Biochemist: The surface our nanobody covers is a patch of helices and adjoining loops on a putative prophage ribonuclease from Sodalis, offering hydrophobic, amide and basic side chains.

The target sequence is: MMNHLMIDIETLGVRASAPLAAIGAVFFEPSTGQLGKAFYARVDPRSDEAAGARAEVDTALWWLRQDTEARAELIIEPRSSARDALNAFLNYINASQIPAGRKHLNIWCKGGNFDVGILDAAFERHGLPIPWHYWRVRDMRTLQCLAQATGYCSPARQILKHHTGEDAYYQAQVVAEIWQRHSDAFIEHC

The starting nanobody is: QVQLQESGGGLVQAGGSLRLSCAASGRTDSISTIAWFRQTPGKEREFVAAIYLRNGYTLYADSVKGRLTISRGNAKNTVSLQMNVLKPDDTAVYYCAADPDDPDDDEDYWGQGTQVTVSS

Predicted complex (target, then binder):
């Protein structure tokens, strides 16, 4: 049963009130590196602002400086409303993992205070339940810090930068590699 | 801890209706979500529907949307699954499950199941 979910989002801000622009996610098994079902939604950030999100000018300017391929994630149509995308994301999570239970679901993200903080606020402003327990959130940067102290080097990226579906796959691969390198060492302790 | 008991299963003809009930007892004040799953022989359990008890928000599997309705029951700590326009593919053992909002409770809470059989 896969109960690890890697999440990556694109936004028009860095604060919890930031509008969503995309949600990417993939289930994975860190002990084997096997990937499960994936999710990707392009979100209309105007619909999120209508619910109370607030775009940030510095982030908008940052996006304008990105190359054409990265900016395309923000403007390609069609896009779902934020509420429809978040509801589809809830269904994706529940359809895949309810035998494991929400209390067994491990949420991974890169910079957990950023991604999860924005998603928590987005669920709340749209009147939707948060589909994970706050104590089950894992920050992959913390795991990377430990692994780098033992000589781990992340694999080269071979995919489109700033596409949340592709970023989630890469990030899951990194977590799985670190997990496997360290889990064998931990098993040998008494 | 939390105990769950399903009821309301039985035999019904295609196109018919059943109403399942899930009664929770024990430490019920921390339960955040009650869900229904079903299992056919030789397959894994499949999500059917869930209700978040704090705000009443409901979720449904795509395979059951528009035919099944999850709601709070009439009795305290009960949840109902109204099943309409039943099909032979809906034949399964139906389980309820509870998800406590308590970081110190990592137990899995499942009922024992109730059989639903839909004849063609």
């Amino acid at each position: 049963m896969m109960n690890h979910l890697m999440i990556d989002i694109e936004t028009l801000g860095v604060r919890a009130s930031a509008p969503l622009a995309a949600i990417g996610a993939v289930f994975f098994e860190p002990s084997t590196g096997q990937l499960g079902k994936a999710f990707y939604a392009r979100v209309d950030p105007r619909s999120d602002e209508a619910a109370g999100a607030r775009a940030e000018v510095d982030t908008a300017l940052w996006w304008l400086r990105q190359d054409t391929e990265a900016r395309a994630e923000l403007i390609i149509e069609p896009r779902s409303s934020a509420r429809d995308a978040l509801n589809a994301f809830l269904n994706y999570i529940n359809a895949s993992q309810i035998p494991a239970g929400r209390k067994h679901l491990n949420i991974w993200c890169k910079g957990g205070n950023f991604d999860v903080g924005i998603l928590d606020a987005a669920f709340e402003r749209h009147g939707l339940p948060i589909p994970w327990h706050y104590w089950r959130v894992r920050d992959m940067r913390t795991l990377q810090c430990l692994a780098q102290a033992t000589g781990y080097c992340s694999p080269a990226r071979q995919i489109l930068k700033h596409h949340t579906g592709e970023d989630a796959y890469y990030q899951a691969q990194v977590v799985a590699e670190i997990w496997q390198r360290h889990s064998d060492a931990f098993i040998e302790h008494c | 801890q939390v105990q769950l008991q399903e009821s309301g299963g039985g035999l019904v003809q295609a196109g018919g209706s059943l109403r399942l009930s899930c009664a929770a007892s024990g430490r019920t004040d921390s339960i955040s979500t009650i869900a229904w799953f079903r299992q056919t022989p030789g397959k894994e359990r499949e999500f059917v529907a869930a209700i978040y008890l704090r705000n009443g928000y409901t979720l449904y599997a795509d395979s059951v949307k528009g035919r099944l309705t999850i709601s709070r029951g009439n009795a305290k700590n009960t949840v109902s699954l109204q099943m309409n326009v039943l099909k032979p593919d809906d034949t399964a053992v139906y389980y309820c499950a509870a998800d406590p909002d308590d970081p110190d409770d990592d137990e899995d809470y499942w009922g024992q199941g109730t059989q639903v059989t839909v004849s063609s």

Structural biologist: All structures and binding effects here are computed, with no experimental test behind them. Numbering runs sequentially along each chain rather than following an antibody scheme. Each trial alters the parent, the best nanobody so far.

Biochemist: The first trial is D99N+D101P+D106S+D108T, in CDR3. D99 forms a salt bridge with target R102 and a hydrogen bond with H133, D108 bonds to target H104, and the other two only graze the surface. What happens?

Structural biologist: It is predicted to be very harmful, leaving no reliable binding pose. Removing four negative charges beside a basic patch may explain that.

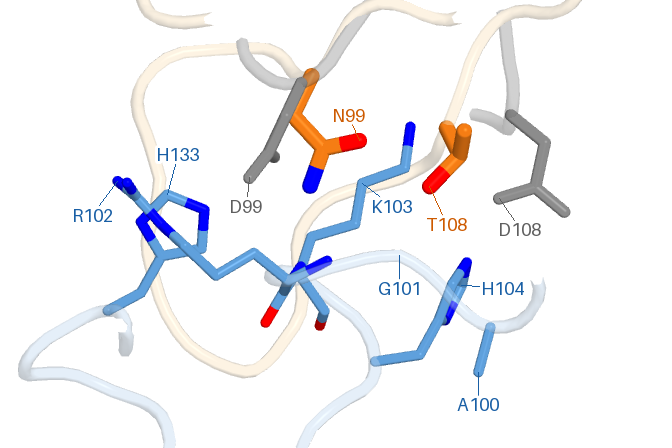
D99N and D108T near target R102, H104 and H133, overlaid on the parent's pose, with old side chains gray, new ones orange and target residues blue. In every panel, a dashed line is a polar contact in that particular model; the text goes by what most predictions agree on, which may be fewer bonds.

Biochemist: And Y57L+L59N+D99S+E107D? In CDR2, Y57 bonds to target N87 and lies against L90, L128 and P129, while L59 touches L90. D99 holds its bridge, and E107 has a backbone hydrogen bond with target K103.

Structural biologist: These are expected to hurt badly. The model cannot place the nanobody with confidence, perhaps because hydrophobic packing and charge pairing suffer together.

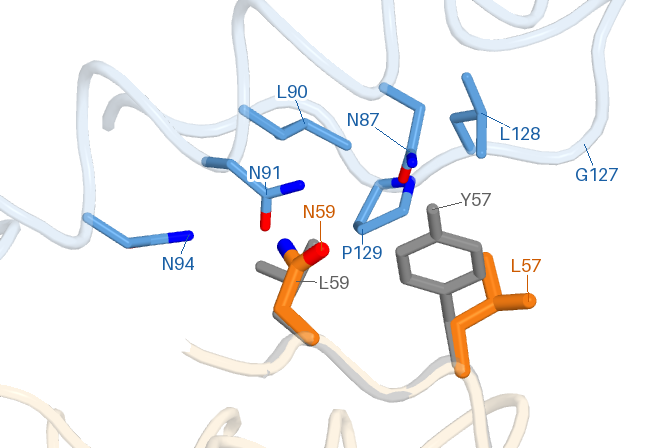
Y57L and L59N overlaid on the parent's pose near target N87, L90 and P129.

Biochemist: What about S32T+Y52F+D101G+P103L? S32 in CDR1 bonds to target R102, Y52 rests on target P129, D101 brushes the surface, and P103 sits against target W135.

Structural biologist: The set is predicted to be severely harmful, with no dependable pose. Adding glycine and removing proline could loosen CDR3, though no substitution is isolated.

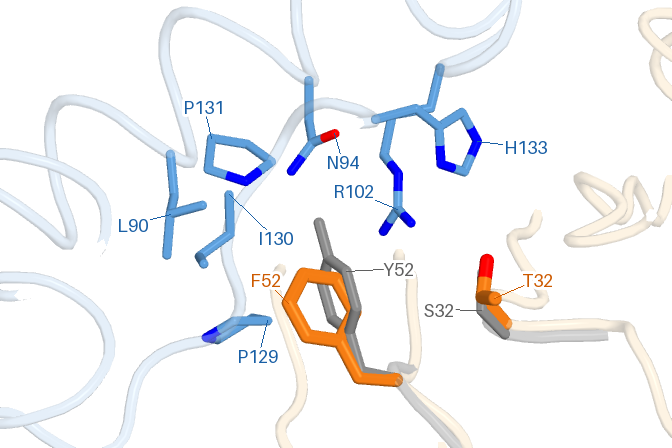
Y52F and S32T overlaid on the parent's pose near target R102 and P129.

Biochemist: Next is T33N+Y52W+N55Q. T33 grazes target R102, Y52 lies on target P129, and N55 skims target G127 and P129.

Structural biologist: Together they are expected to help, and become the parent. W52 and Q55 both pack against target P129, while N33 has no lasting contact. A broader ring and longer amide plausibly cover the proline better, but I cannot divide the credit.

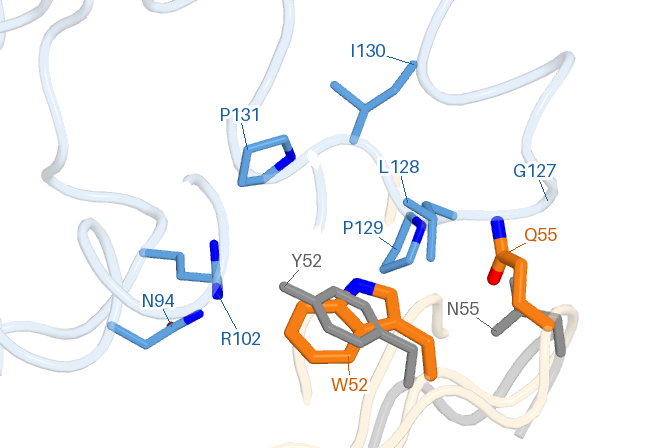
Y52W and N55Q beside target G127, L128 and P129.

Biochemist: How about L59F alone? In this parent, L59 touches target N94.

Structural biologist: It is predicted to be helpful and is carried forward. F59 spreads over target N91, N94 and A95, suggesting that a flat ring suits this helix face. Nearby, Q55 gains target G127 and L128, while Y57 leaves L128 and switches its hydrogen bond from N87 to N94.

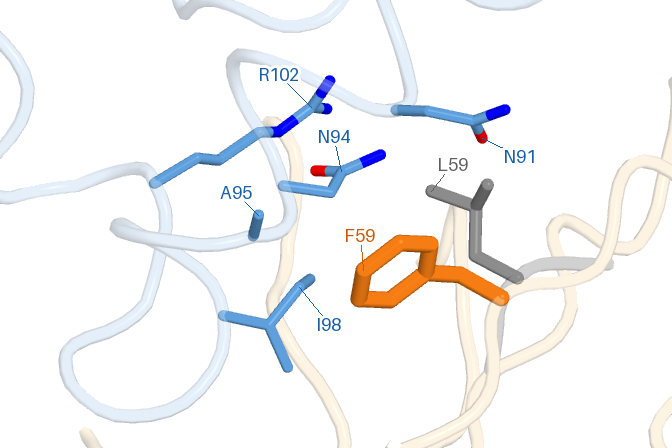
L59F beside target N91, N94 and A95.

Biochemist: Then W52L+Q55W+F59Q+E107W? W52 and Q55 cover the target's P129 loop, F59 covers the helix, and E107 hardly reaches target K103.

Structural biologist: Expect this to hurt greatly. No convincing pose emerges, possibly because two packing rings vanish while bulk appears elsewhere.

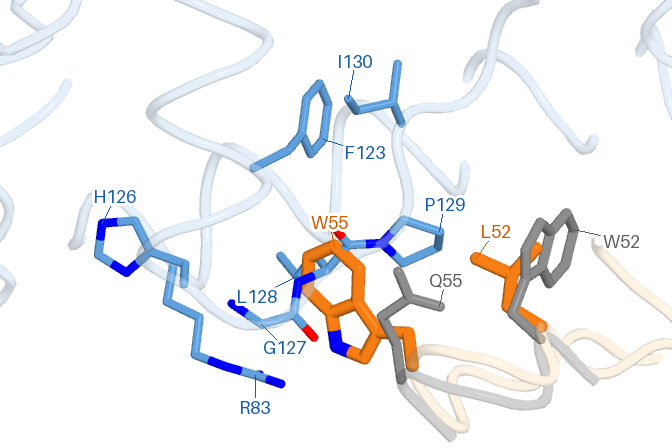
Q55W and W52L overlaid on the parent's pose near target G127, L128 and P129.

Biochemist: And W52K+Y57E+D99Y? Both rings touch target P129, Y57 also contacts target L90, N91 and N94, and D99 pairs with target R102.

Structural biologist: This is predicted to be very harmful too, and the placement becomes uncertain. Charges probably fit poorly against leucine and proline, and tyrosine cannot form the salt bridge.

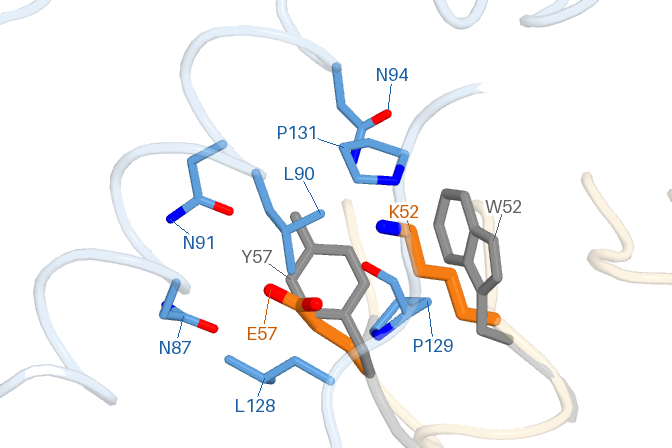
W52K and Y57E overlaid on the parent's pose near target L90, N94 and P129.

Biochemist: What does D105K do? This CDR3 aspartate has no persistent target contact.

Structural biologist: It is predicted to be harmless but no improvement, so the parent stays. K105 just brushes target K103, and D99 adds packing against target R102. Position 105 seems too peripheral for its charge to matter much.

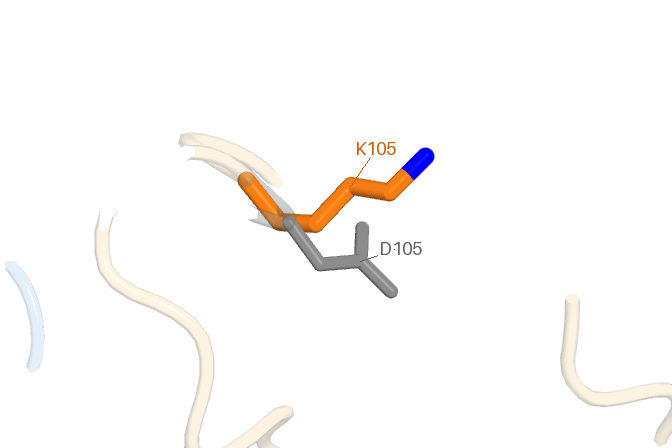
D105K, with no target residue close enough to be drawn.

Biochemist: Consider D99S+D101E+E107P+D108Y. D99 bridges to target R102, D101 now bonds to and rests on target H133, and the other two skim target K103.

Structural biologist: The combination is expected to hurt considerably, with no trustworthy pose. Again, lost negative charge is a plausible cause.

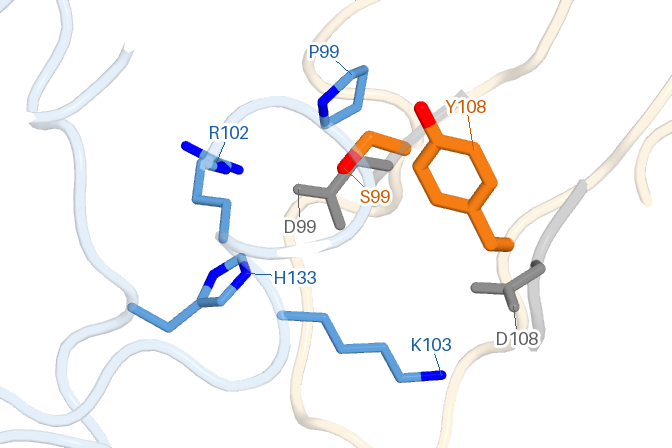
D99S and D108Y near target R102, K103 and H133.

Biochemist: What of N33S+R54K+F59L? N33 makes no stable contact, R54 in CDR2 forms a salt bridge with target E124, and F59 lies along the helix.

Structural biologist: They are predicted to be strongly harmful. S33 and K54 have no consistent partner, L59 misses target A95, and Y57 returns from target N94 to N87. Undoing L59F probably contributes, given its effect alone.

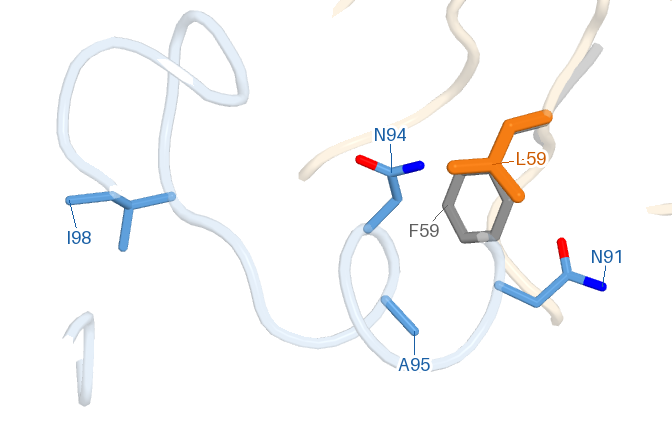
F59L beside target N91, N94 and A95.

Biochemist: And S32W, replacing the serine that bonds to target R102?

Structural biologist: That is expected to hurt. W32 packs against target R102, P131, W132 and H133, but the serine's hydrogen bond goes, as does Y57's to target N94. The extra packing apparently fails to compensate.

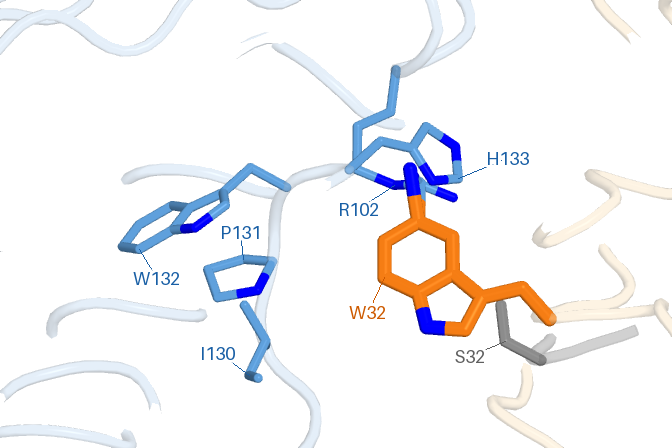
S32W beside target R102, P131, W132 and H133.

Biochemist: How does S32I+D99N+D101V+P103S fare? S32 and D99 hold target R102, D101 holds target H133, and P103 meets target W135.

Structural biologist: It is predicted to be very harmful, and no pose is credible. Asparagine keeps aspartate's shape without its charge, but three other contacts are disturbed as well.

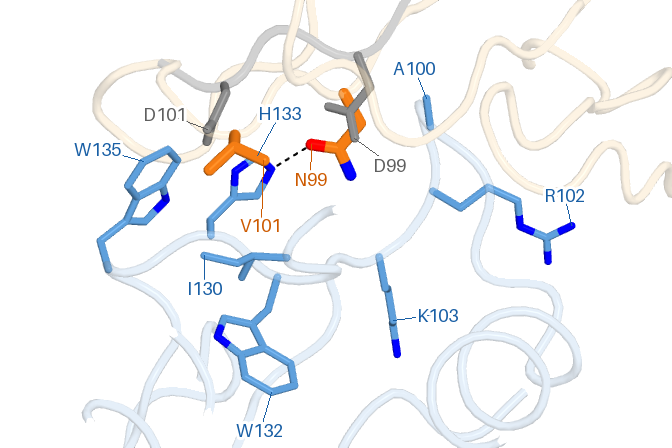
D99N and D101V near target R102, H133 and W135.

Biochemist: What about R54M, at the salt bridge to target E124?

Structural biologist: The substitution is predicted to be harmless, without displacing the parent. M54 finds no regular partner, so the bridge appears dispensable here.

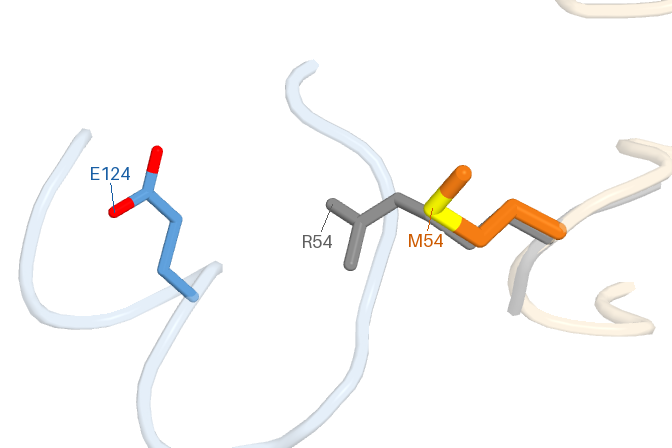
R54M near target E124.

Biochemist: Now P100T+D101E+D105K+D106N, in CDR3. P100 grazes target H133, D101 bonds to it, D105 has no steady partner, and D106 skims target K103.

Structural biologist: This set is expected to help and becomes the parent. E101 keeps a bond to target H133 and adds a salt bridge to R102, probably through its longer reach. T100 and K105 make backbone hydrogen bonds with target K103, D99 gains a bridge to it, and N106 remains marginal. D105K alone was neutral, and the others are not isolated.

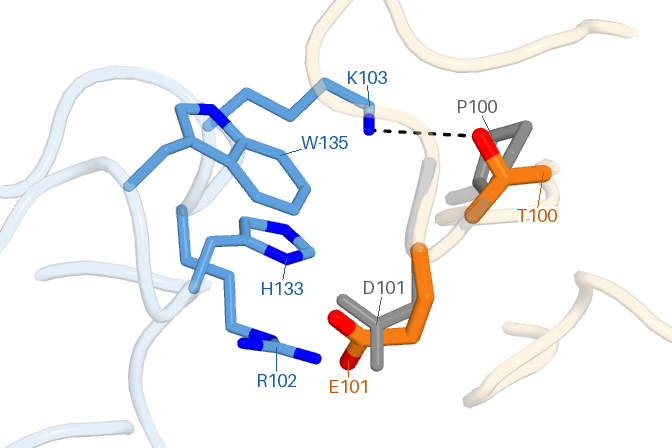
D101E and P100T beside target R102, K103 and H133.

Biochemist: And R54K+F59L+K105D+N106D? R54 pairs with target E124, F59 covers the helix, K105 bonds to target K103, and N106 brushes target K103 and H104.

Structural biologist: They are expected to hurt substantially. K54 loses the bridge and L59 retains only target N94. D105 keeps the backbone bond to target K103 and E107 gains one, but D99 and T100 lose their links to it. More acid is evidently no guarantee, and F59L is again a suspect.

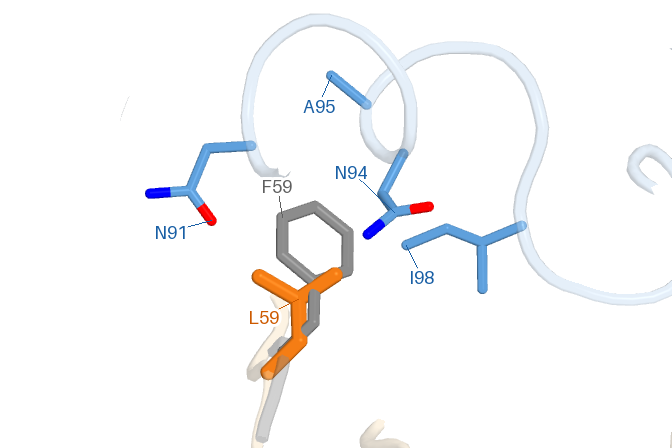
F59L near target N91, N94, A95 and I98.

Biochemist: What about R54L+D99L+E101W? R54 bridges to target E124, both acids engage target R102 and H133, and D99 also reaches target K103.

Structural biologist: The trio is predicted to be extremely harmful, leaving the pose unresolved. Hydrophobic side chains presumably leave the basic patch without partners.

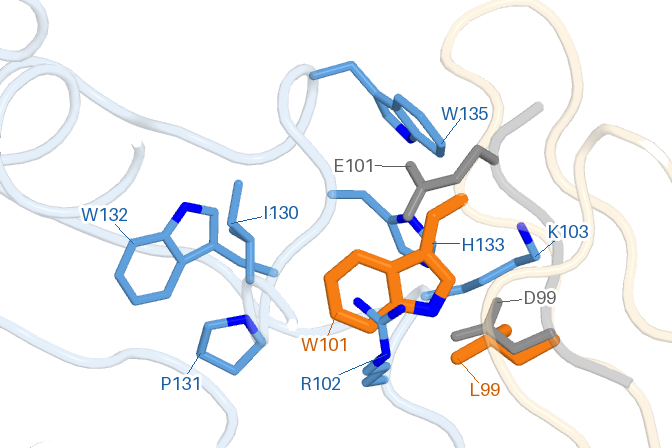
E101W and D99L overlaid on the parent's pose near target R102, K103 and H133.

Biochemist: And R54Y alone, again at the bridge to target E124?

Structural biologist: It is expected to hurt. Y54 has no lasting target contact, but neither did the neutral methionine in an earlier parent, so contacts do not explain the difference.

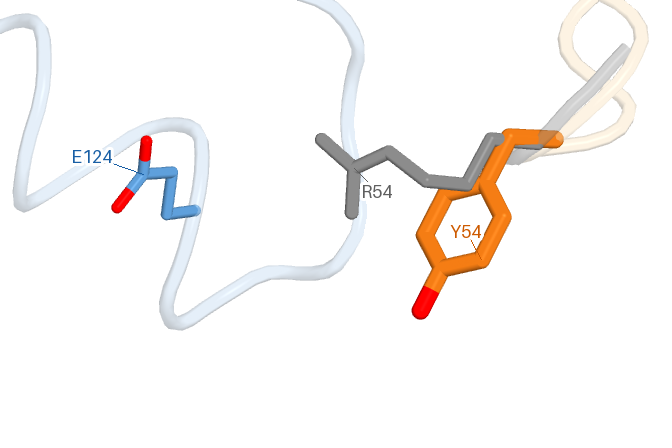
R54Y near target E124.

Biochemist: Which design comes out best overall?

Structural biologist: The one carrying T33N+Y52W+N55Q+L59F+P100T+D101E+D105K+D106N. Its modelled interface is confident, and its predicted binding is far better than the start's.

Its sequence is: QVQLQESGGGLVQAGGSLRLSCAASGRTDSISNIAWFRQTPGKEREFVAAIWLRQGYTFYADSVKGRLTISRGNAKNTVSLQMNVLKPDDTAVYYCAADTEDPDKNEDYWGQGTQVTVSS

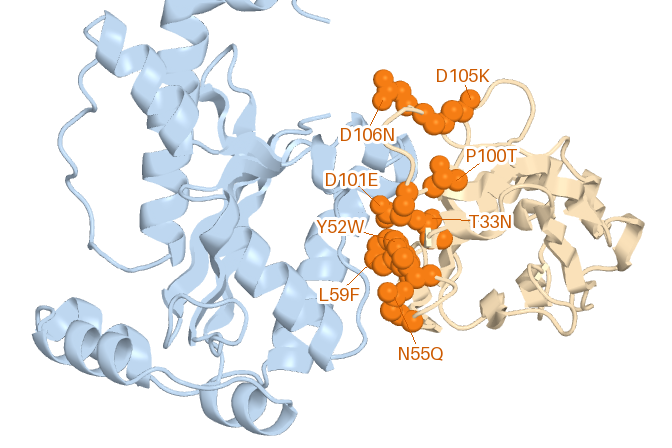
The final complex, with the target pale blue, the nanobody pale orange and side chains that differ from the start as orange spheres.

Biochemist: So what does this target want from a binder?

Structural biologist: The predictions favor aromatic CDR2 residues and well-placed CDR3 acids. F59 on the target's N91 to A95 helix has the clearest support. W52, Q55 and Y57 surround target P129, while framework F37 and F47 meet target P99. D99 and E101 pair with target R102, backbone bonds hold target K103, and the binder's P103 rests on target W135. Position 32 appears to prefer a small hydrogen-bonding residue.

Avoid tryptophan at 32, tyrosine at 54, and shrinking F59. Be wary of charging the CDR2 aromatic positions or neutralizing D99. Every trial replacing that aspartate loses a reliable pose, although always alongside other substitutions.